Stepwise replacements in a nanobody against the putative FAD-linked sulfhydryl oxidase 347L of Iridoviridae

Target sequence: MTDIDPHIWGPSFWSTYHLYASSYPIHPTPIIMDAARSFVKTIPFTLPCSSCTDHAFAYIKNIQKQDPDLISIVSSKMLFEKFFIDFHNSVNYRLGKPLLPESVARKKWRF

Starting nanobody (numbered sequentially, not by an antibody scheme): QVKLEESGGGLVQAGGSLRLSCAASGSINSSYWTGWFRQAPGKEREFVADINRDGDLTYYADSVKGRFTIYRDNYKNTVYLQMNSLKPEDTAVYYCNAFNIDTYEAYWGQGTQVTVSS

Here is the predicted structure of the unmutated complex.
């Protein structure tokens, strides 16, 4: 896989994730939950950066150890938003970038 | 509350090895990732490696990948950083860190000096 500088694709990918979560139903149907589950599991393999793939894979797999069906993520809009906020902050923490507390991040990414 | 105590720093020749230890006191739930950051004089603190609570998922900075190995002994509640093929640019104060990915609480050790002479 050819690595592409995260400065090129990162802002677009984050905007996509947070917009998806912002449009997610408060009470999703099983079909909507299945789609979200598939999306989250596929995230690592869509990233054009091998170290980013490794990070995302480990992050999501750690959650799946206790929650294989990602119920704690896809069962509501609030949970789906929180997953992406926490995932985003986990990346920023390792990069030494500012973290956004949940309340601040929800305001930033609410549309 | 989590308290972190580092050990294992010192002076070593280039190409040599050291193992850092970080003993944690208190309960660490599955939301915590434990690992290491380092800070060289005049530089910003940078990420080195971390490991999940179970010890089976790890992540490394590109600059240390293949040379450093992070692992844990959950019986001793201790995380280790095996540093091989050390280079002068690895010289820094190494800080143990525990970060809660759910609450964003972070705990830091006091740091241990690693000095690699050429």

All structures and effects reported here were computationally predicted, and none was measured.

Step 1. L57S was made in CDR2 of the starting nanobody, the initial working design. Leu57 had rested against target Ala58, Lys61 and Asn62. With L57S in place, the binder was predicted to underperform the working design by a wide margin. No reliable binding pose emerged, probably because serine was too small and polar to cover this stretch of helix.

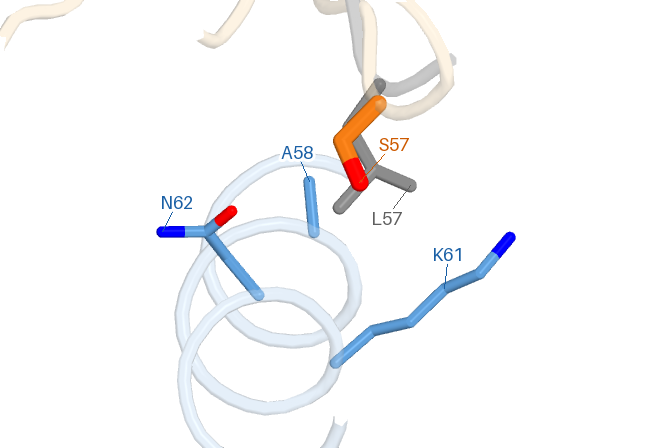
L57S beside target Ala58, Lys61 and Asn62, with the old side chain gray, the new one orange and target residues blue. These views use one predicted model apiece and draw its polar contacts as dashes; the discussion ignores those that don't recur across predictions.

Step 2. N52D and L57E were combined in CDR2. Asn52 had hydrogen-bonded to target Asn62, next to the Leu57 contact. This variant was predicted to bind far more loosely. The model could not place it with confidence. Aspartate lacks asparagine's hydrogen-bond donor, and glutamate put charge into a nonpolar contact; either could have been responsible.

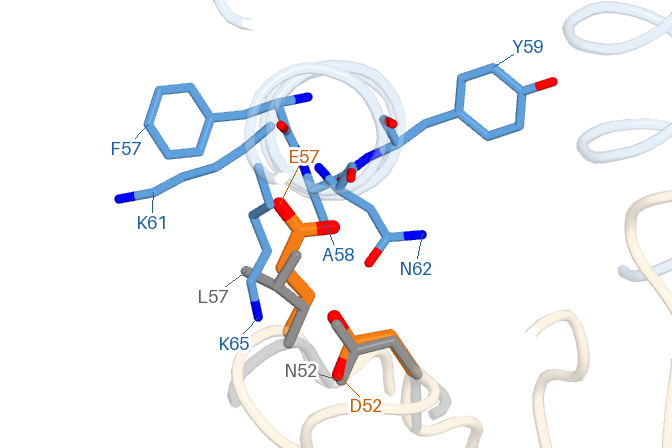
N52D and L57E overlaid on the earlier pose, near target Ala58, Lys61, Asn62 and Lys65.

Step 3. L57Q was paired with Y59F, also in CDR2. Leu57 had covered the helix around target Ala58, while binder Tyr59 lay against target His55 and Arg94. The computed result for binding was a large loss relative to the working design. The pose was again uncertain. A third polar residue at 57 suggested a need for hydrophobic surface there, although removing the tyrosine hydroxyl may have contributed.

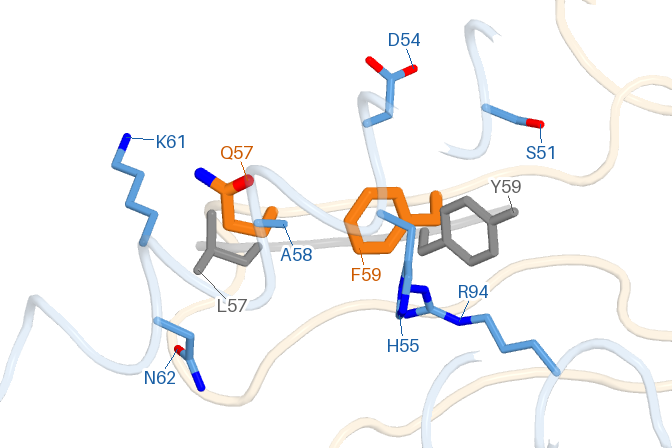
L57Q and Y59F with target His55, Ala58, Lys61, Asn62 and Arg94.

Step 4. D56N in CDR2 accompanied Y104F in CDR3. Asp56 had formed a salt bridge with target Lys65; Tyr104 had hydrogen-bonded to target Asp86 and Asn89 and contacted Leu99. The pair was predicted to weaken the interaction severely. No dependable complex was obtained. Both replacements preserved shape while removing a charge or hydroxyl, so polar pairing probably mattered at one or both sites.

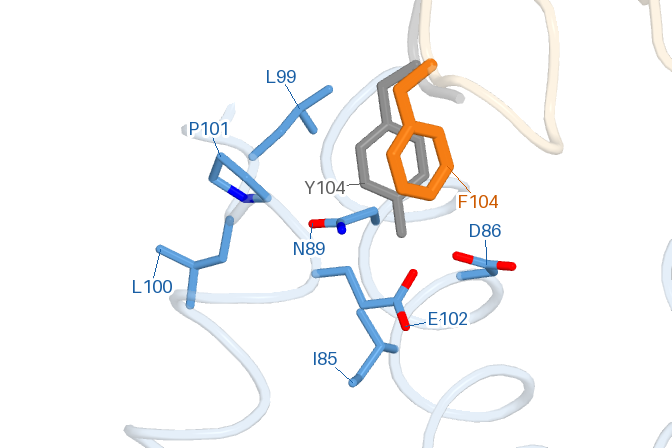
Y104F overlaid on the earlier pose, near target Asp86, Asn89 and Leu99.

Step 5. F99V was made in CDR3, where Phe99 had lain against target Tyr93 and Leu99. Predicted affinity declined steeply. The variant had no well-defined pose, and valine was probably too short to span the hydrophobic patch that the ring had covered.

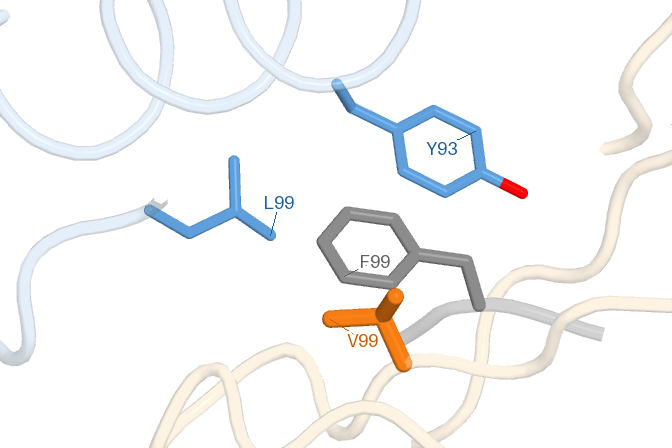
F99V with target Tyr93 and Leu99.

Step 6. L57M was combined with D102E in CDR3. Leu57 had touched target Ala58, Lys61 and Asn62. Asp102 had formed a salt bridge and a backbone hydrogen bond with target Lys82, but sat near the like charge of target Asp86. With both in place, the binder roughly matched the working design in the prediction, and neither was kept. Met57 retained Lys61 and Asn62 but not Ala58, Glu102 kept only the backbone bond, and binder Tyr59 reached target Ser51. Methionine's hydrophobicity plausibly made it a tolerable substitute.

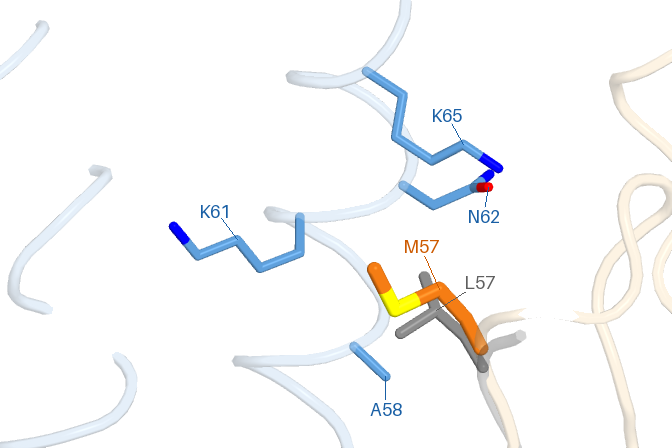
L57M with target Ala58, Lys61, Asn62 and Lys65.

Step 7. S30R in CDR1 accompanied L57I. Ser30 had only grazed target Asn62, whereas Leu57 sat against Ala58, Lys61 and Asn62. This variant was predicted to bind more tightly and became the working design. Arg30 reached target Gln66, and Ile57 added target Lys65 to the leucine's contacts. Longer reach at 30 or a snugger hydrophobic fit at 57 could have explained the gain.

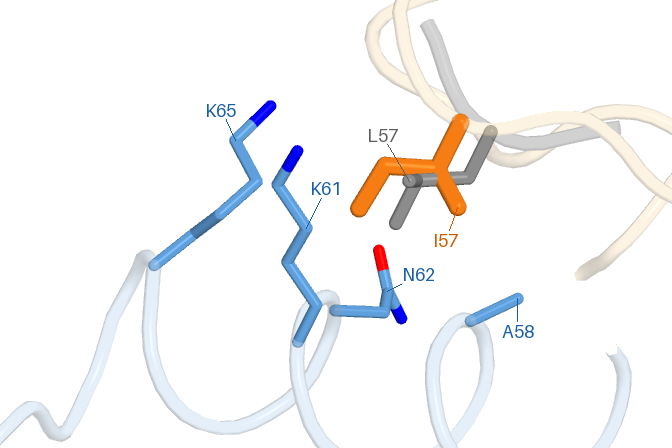
L57I with target Ala58, Lys61, Asn62 and Lys65.

Step 8. F99Y and Y104H were made in CDR3. Phe99 had contacted target Tyr93 and Leu99, and Tyr104 target Asp86, Asn89 and Leu99. The modelled result for binding was a loss relative to the working design. Tyr99 retained Tyr93, His104 still bonded to Asp86 but no longer to Asn89, and binder Trp108 met Tyr93. Neither new residue touched target Leu99, and uncovering it may have been the cost.

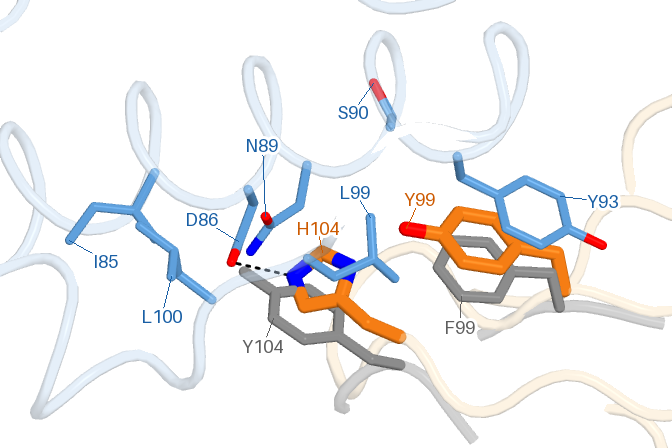
F99Y and Y104H with target Asp86, Asn89, Tyr93 and Leu99.

Step 9. F99Y was next paired with A106I in CDR3. Phe99 had touched target Tyr93 and Leu99, and Ala106 only Tyr93. The pair was predicted to strengthen the interaction greatly, and both were carried forward. Tyr99 contacted target Ser90, Tyr93 and Leu99, and Ile106 reached both Tyr93 and Leu99. Fuller burial of this hydrophobic patch apparently outweighed the lost hydrogen bond between binder Tyr104 and target Asn89.

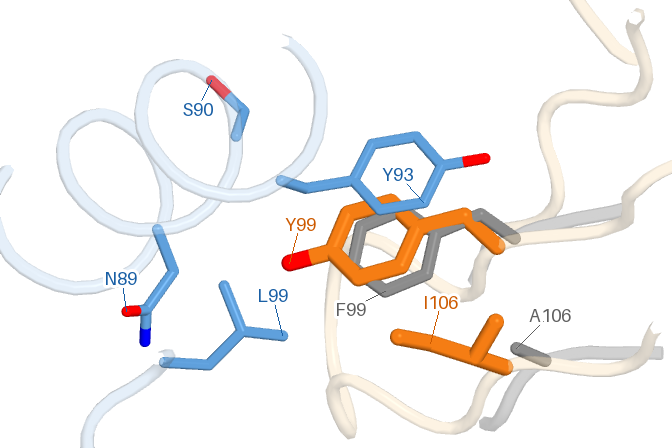
F99Y and A106I with target Asn89, Ser90, Tyr93 and Leu99.

Step 10. D102R reversed the charge of Asp102, which had paired with target Lys82 while lying near target Asp86. Predicted affinity improved, and the replacement joined the working design. Arg102 formed a salt bridge with Asp86, kept the backbone bond to Lys82 and lay along that residue. The new pairing and added packing seemed to outweigh having two positive charges close together.

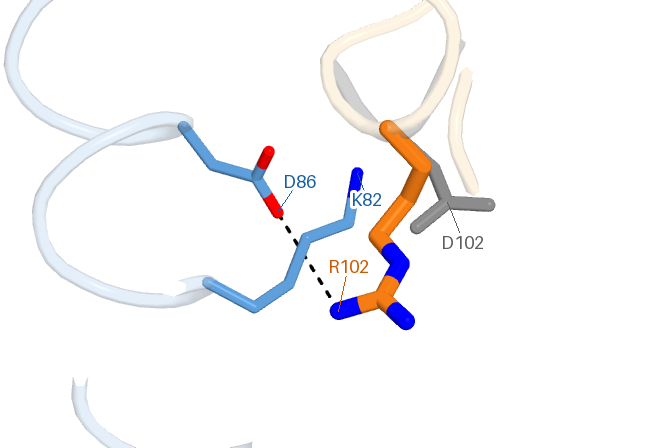
D102R with target Lys82 and Asp86.

Step 11. D50S in CDR2 was combined with Y104N. Asp50 had formed a salt bridge with target Arg94; Tyr104 had bonded to target Asp86 and touched Ile85, Asn89 and Glu102. With these in place, the binder was predicted to underperform the working design. Ser50 made no stable contact, Asn104 touched only target Asn89 and Leu99, and binder Arg102 lost its salt bridge. Binder Asp62 also approached the like-charged target Asp54. New contacts from binder Tyr99 to target Ser90 evidently did not compensate.

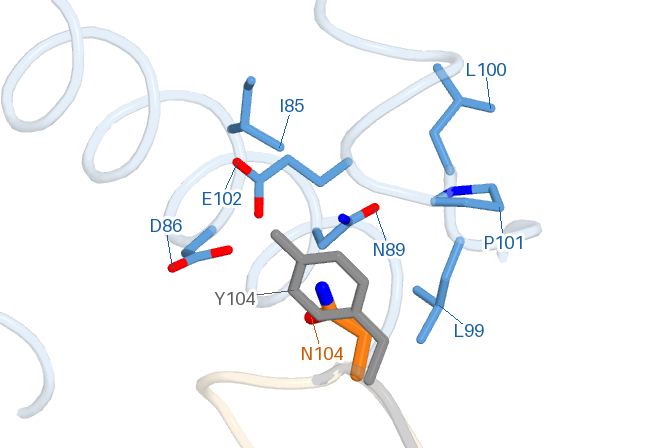
Y104N with target Ile85, Asp86, Asn89, Leu99 and Glu102.

Step 12. I57H and Y99H were made together. Ile57 had covered target Ala58, Lys61, Asn62 and Lys65, and Tyr99 target Tyr93 and Leu99. The variant was expected to bind far more loosely. No trustworthy pose was found. Histidine was probably too polar for one or both of these hydrophobic contacts.

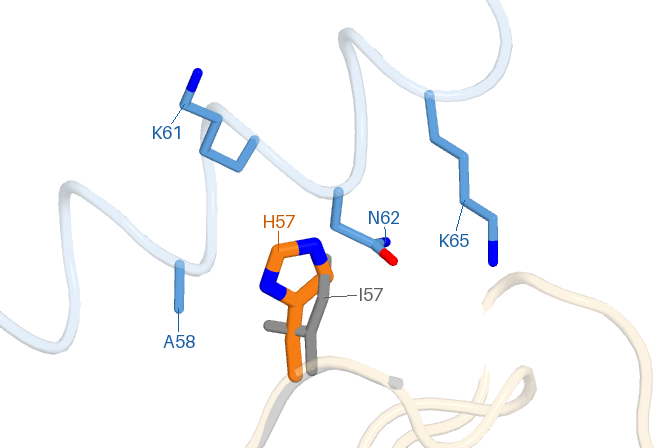
I57H with target Ala58, Lys61, Asn62 and Lys65.

Step 13. T58L altered a CDR2 threonine that had scarcely touched target Ala58. The computed result for binding was a loss relative to the working design. Leu58 remained marginal, but binder Trp33 left target Asn62 for target Tyr59, Ser90 and Tyr93. Binder Asp54 lost its salt bridge to target Lys65, and Ile57 lost Ala58. The effect therefore seemed indirect, through a shift in how the loops sat.

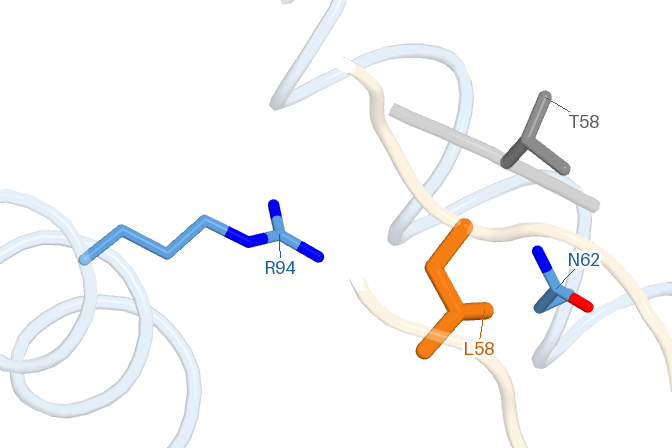
T58L with target Asn62 and Arg94.

Step 14. D56Y was paired with N97Y in CDR3. Asp56 had formed a salt bridge with target Lys65, and Asn97 had hydrogen-bonded to target Tyr93. The pair was predicted to weaken the interaction sharply. The binder could not be positioned reliably. Loss of the charge at 56, crowding by a large ring at 97, or both may have been responsible.

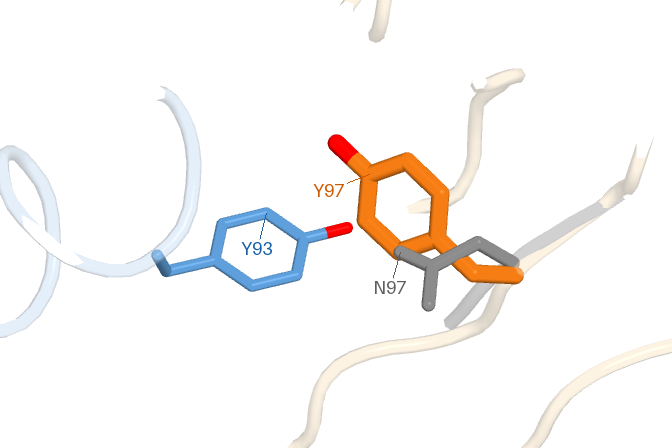
N97Y overlaid on the earlier pose, beside target Tyr93.

Step 15. I57W was combined with Y59F. Ile57 had spanned the target helix from Ala58 to Lys65. Binder Tyr59 had bonded to the backbone of target Ser51 and touched target Asp54, His55 and Arg94. Predicted affinity declined steeply. Trp57 contacted only Ala58 and Lys61, while Phe59 gained Ala58 but lost Asp54 and the Ser51 bond. Binder Asp56, Ile101 and Arg102 lost packing, although Tyr99 and Tyr104 gained hydrogen bonds. An oversized ring at 57 or the missing hydroxyl at 59 may have unsettled the interface.

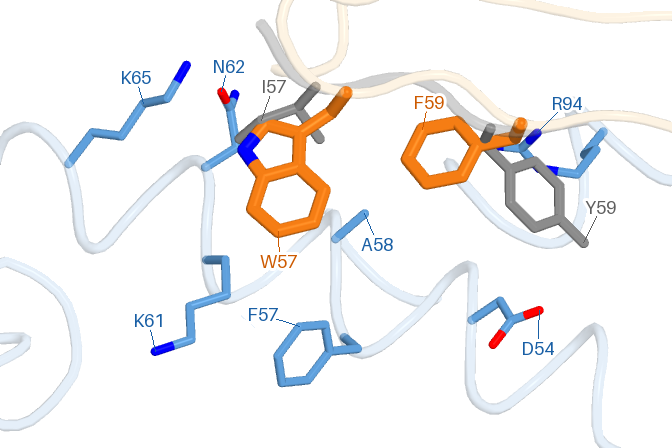
I57W and Y59F with target Asp54, Ala58, Lys61, Asn62, Lys65 and Arg94.

Step 16. Y99F restored the original residue where Tyr99 had contacted target Tyr93 and Leu99. With Y99F in place, the binder was predicted to roughly match the working design, which retained tyrosine. Phe99 made the same contacts, though binder Tyr104 lost touch with target Glu102. The hydroxyl thus appeared dispensable, suggesting that A106I supplied most of the gain in step 9 and Y104H most of the loss in step 8.

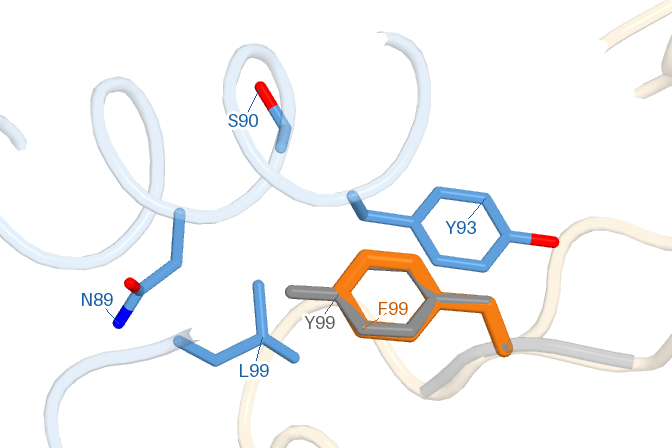
Y99F with target Asn89, Ser90, Tyr93 and Leu99.

Step 17. D50L accompanied R102E. Asp50 had formed a salt bridge with target Arg94, and Arg102 another with target Asp86. The variant was predicted to bind far more loosely. No credible pose remained, plausibly because both bridges were removed. Glutamate at 102 had been tolerated in step 6, which cast some suspicion on D50L, but here it displaced the preferred arginine.

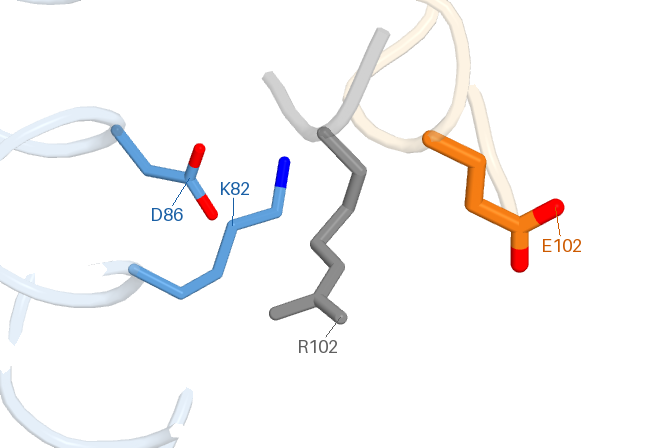
R102E overlaid on the earlier pose, near target Lys82 and Asp86.

The best design was that of step 10, carrying S30R, L57I, F99Y, D102R and A106I. It had a confidently modelled interface and was predicted to bind far better than the starting nanobody.

Final sequence: QVKLEESGGGLVQAGGSLRLSCAASGSINRSYWTGWFRQAPGKEREFVADINRDGDITYYADSVKGRFTIYRDNYKNTVYLQMNSLKPEDTAVYYCNAYNIRTYEIYWGQGTQVTVSS

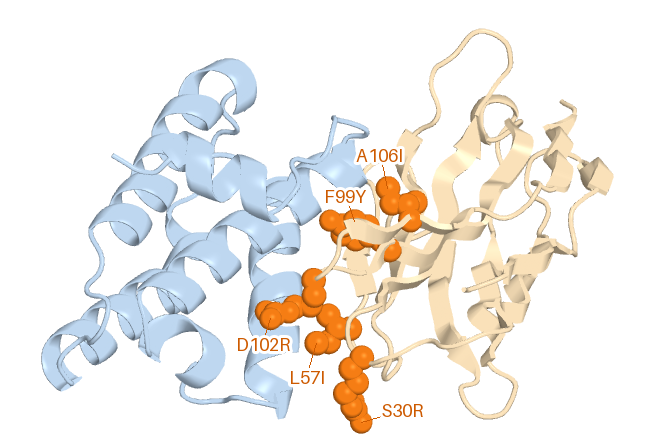
The final complex, with the target pale blue, the binder pale orange and side chains differing from the start as orange spheres.

The predictions favored hydrophobic cover at two sites. Target Tyr93 and Leu99 were best served by phenylalanine or tyrosine at binder position 99, with isoleucine at 106; valine at 99 fared badly. The target helix from Ala58 to Lys65 suited a medium-sized nonpolar residue at binder position 57: isoleucine, leucine or methionine. Every variant with a polar residue or tryptophan there fared much worse, though only serine was tested alone.

Around these sites, the predictions favored matched polar partners: binder Arg102 and Tyr104 for target Asp86, binder Asp50 for target Arg94, and binder Asp54 and Asp56 for target Lys65. The best design also kept hydrogen bonds from binder Asn52, Tyr59 and Asn97 to target Asn62, Ser51 and Tyr93, respectively. Apart from Arg102, the evidence for these came from paired replacements or modelled contacts alone, and the value of binder Arg30 remained unresolved. The changes to avoid, by these predictions, were removing those charges and hydrogen-bonding groups, shrinking binder Tyr104, and placing leucine at binder position 58.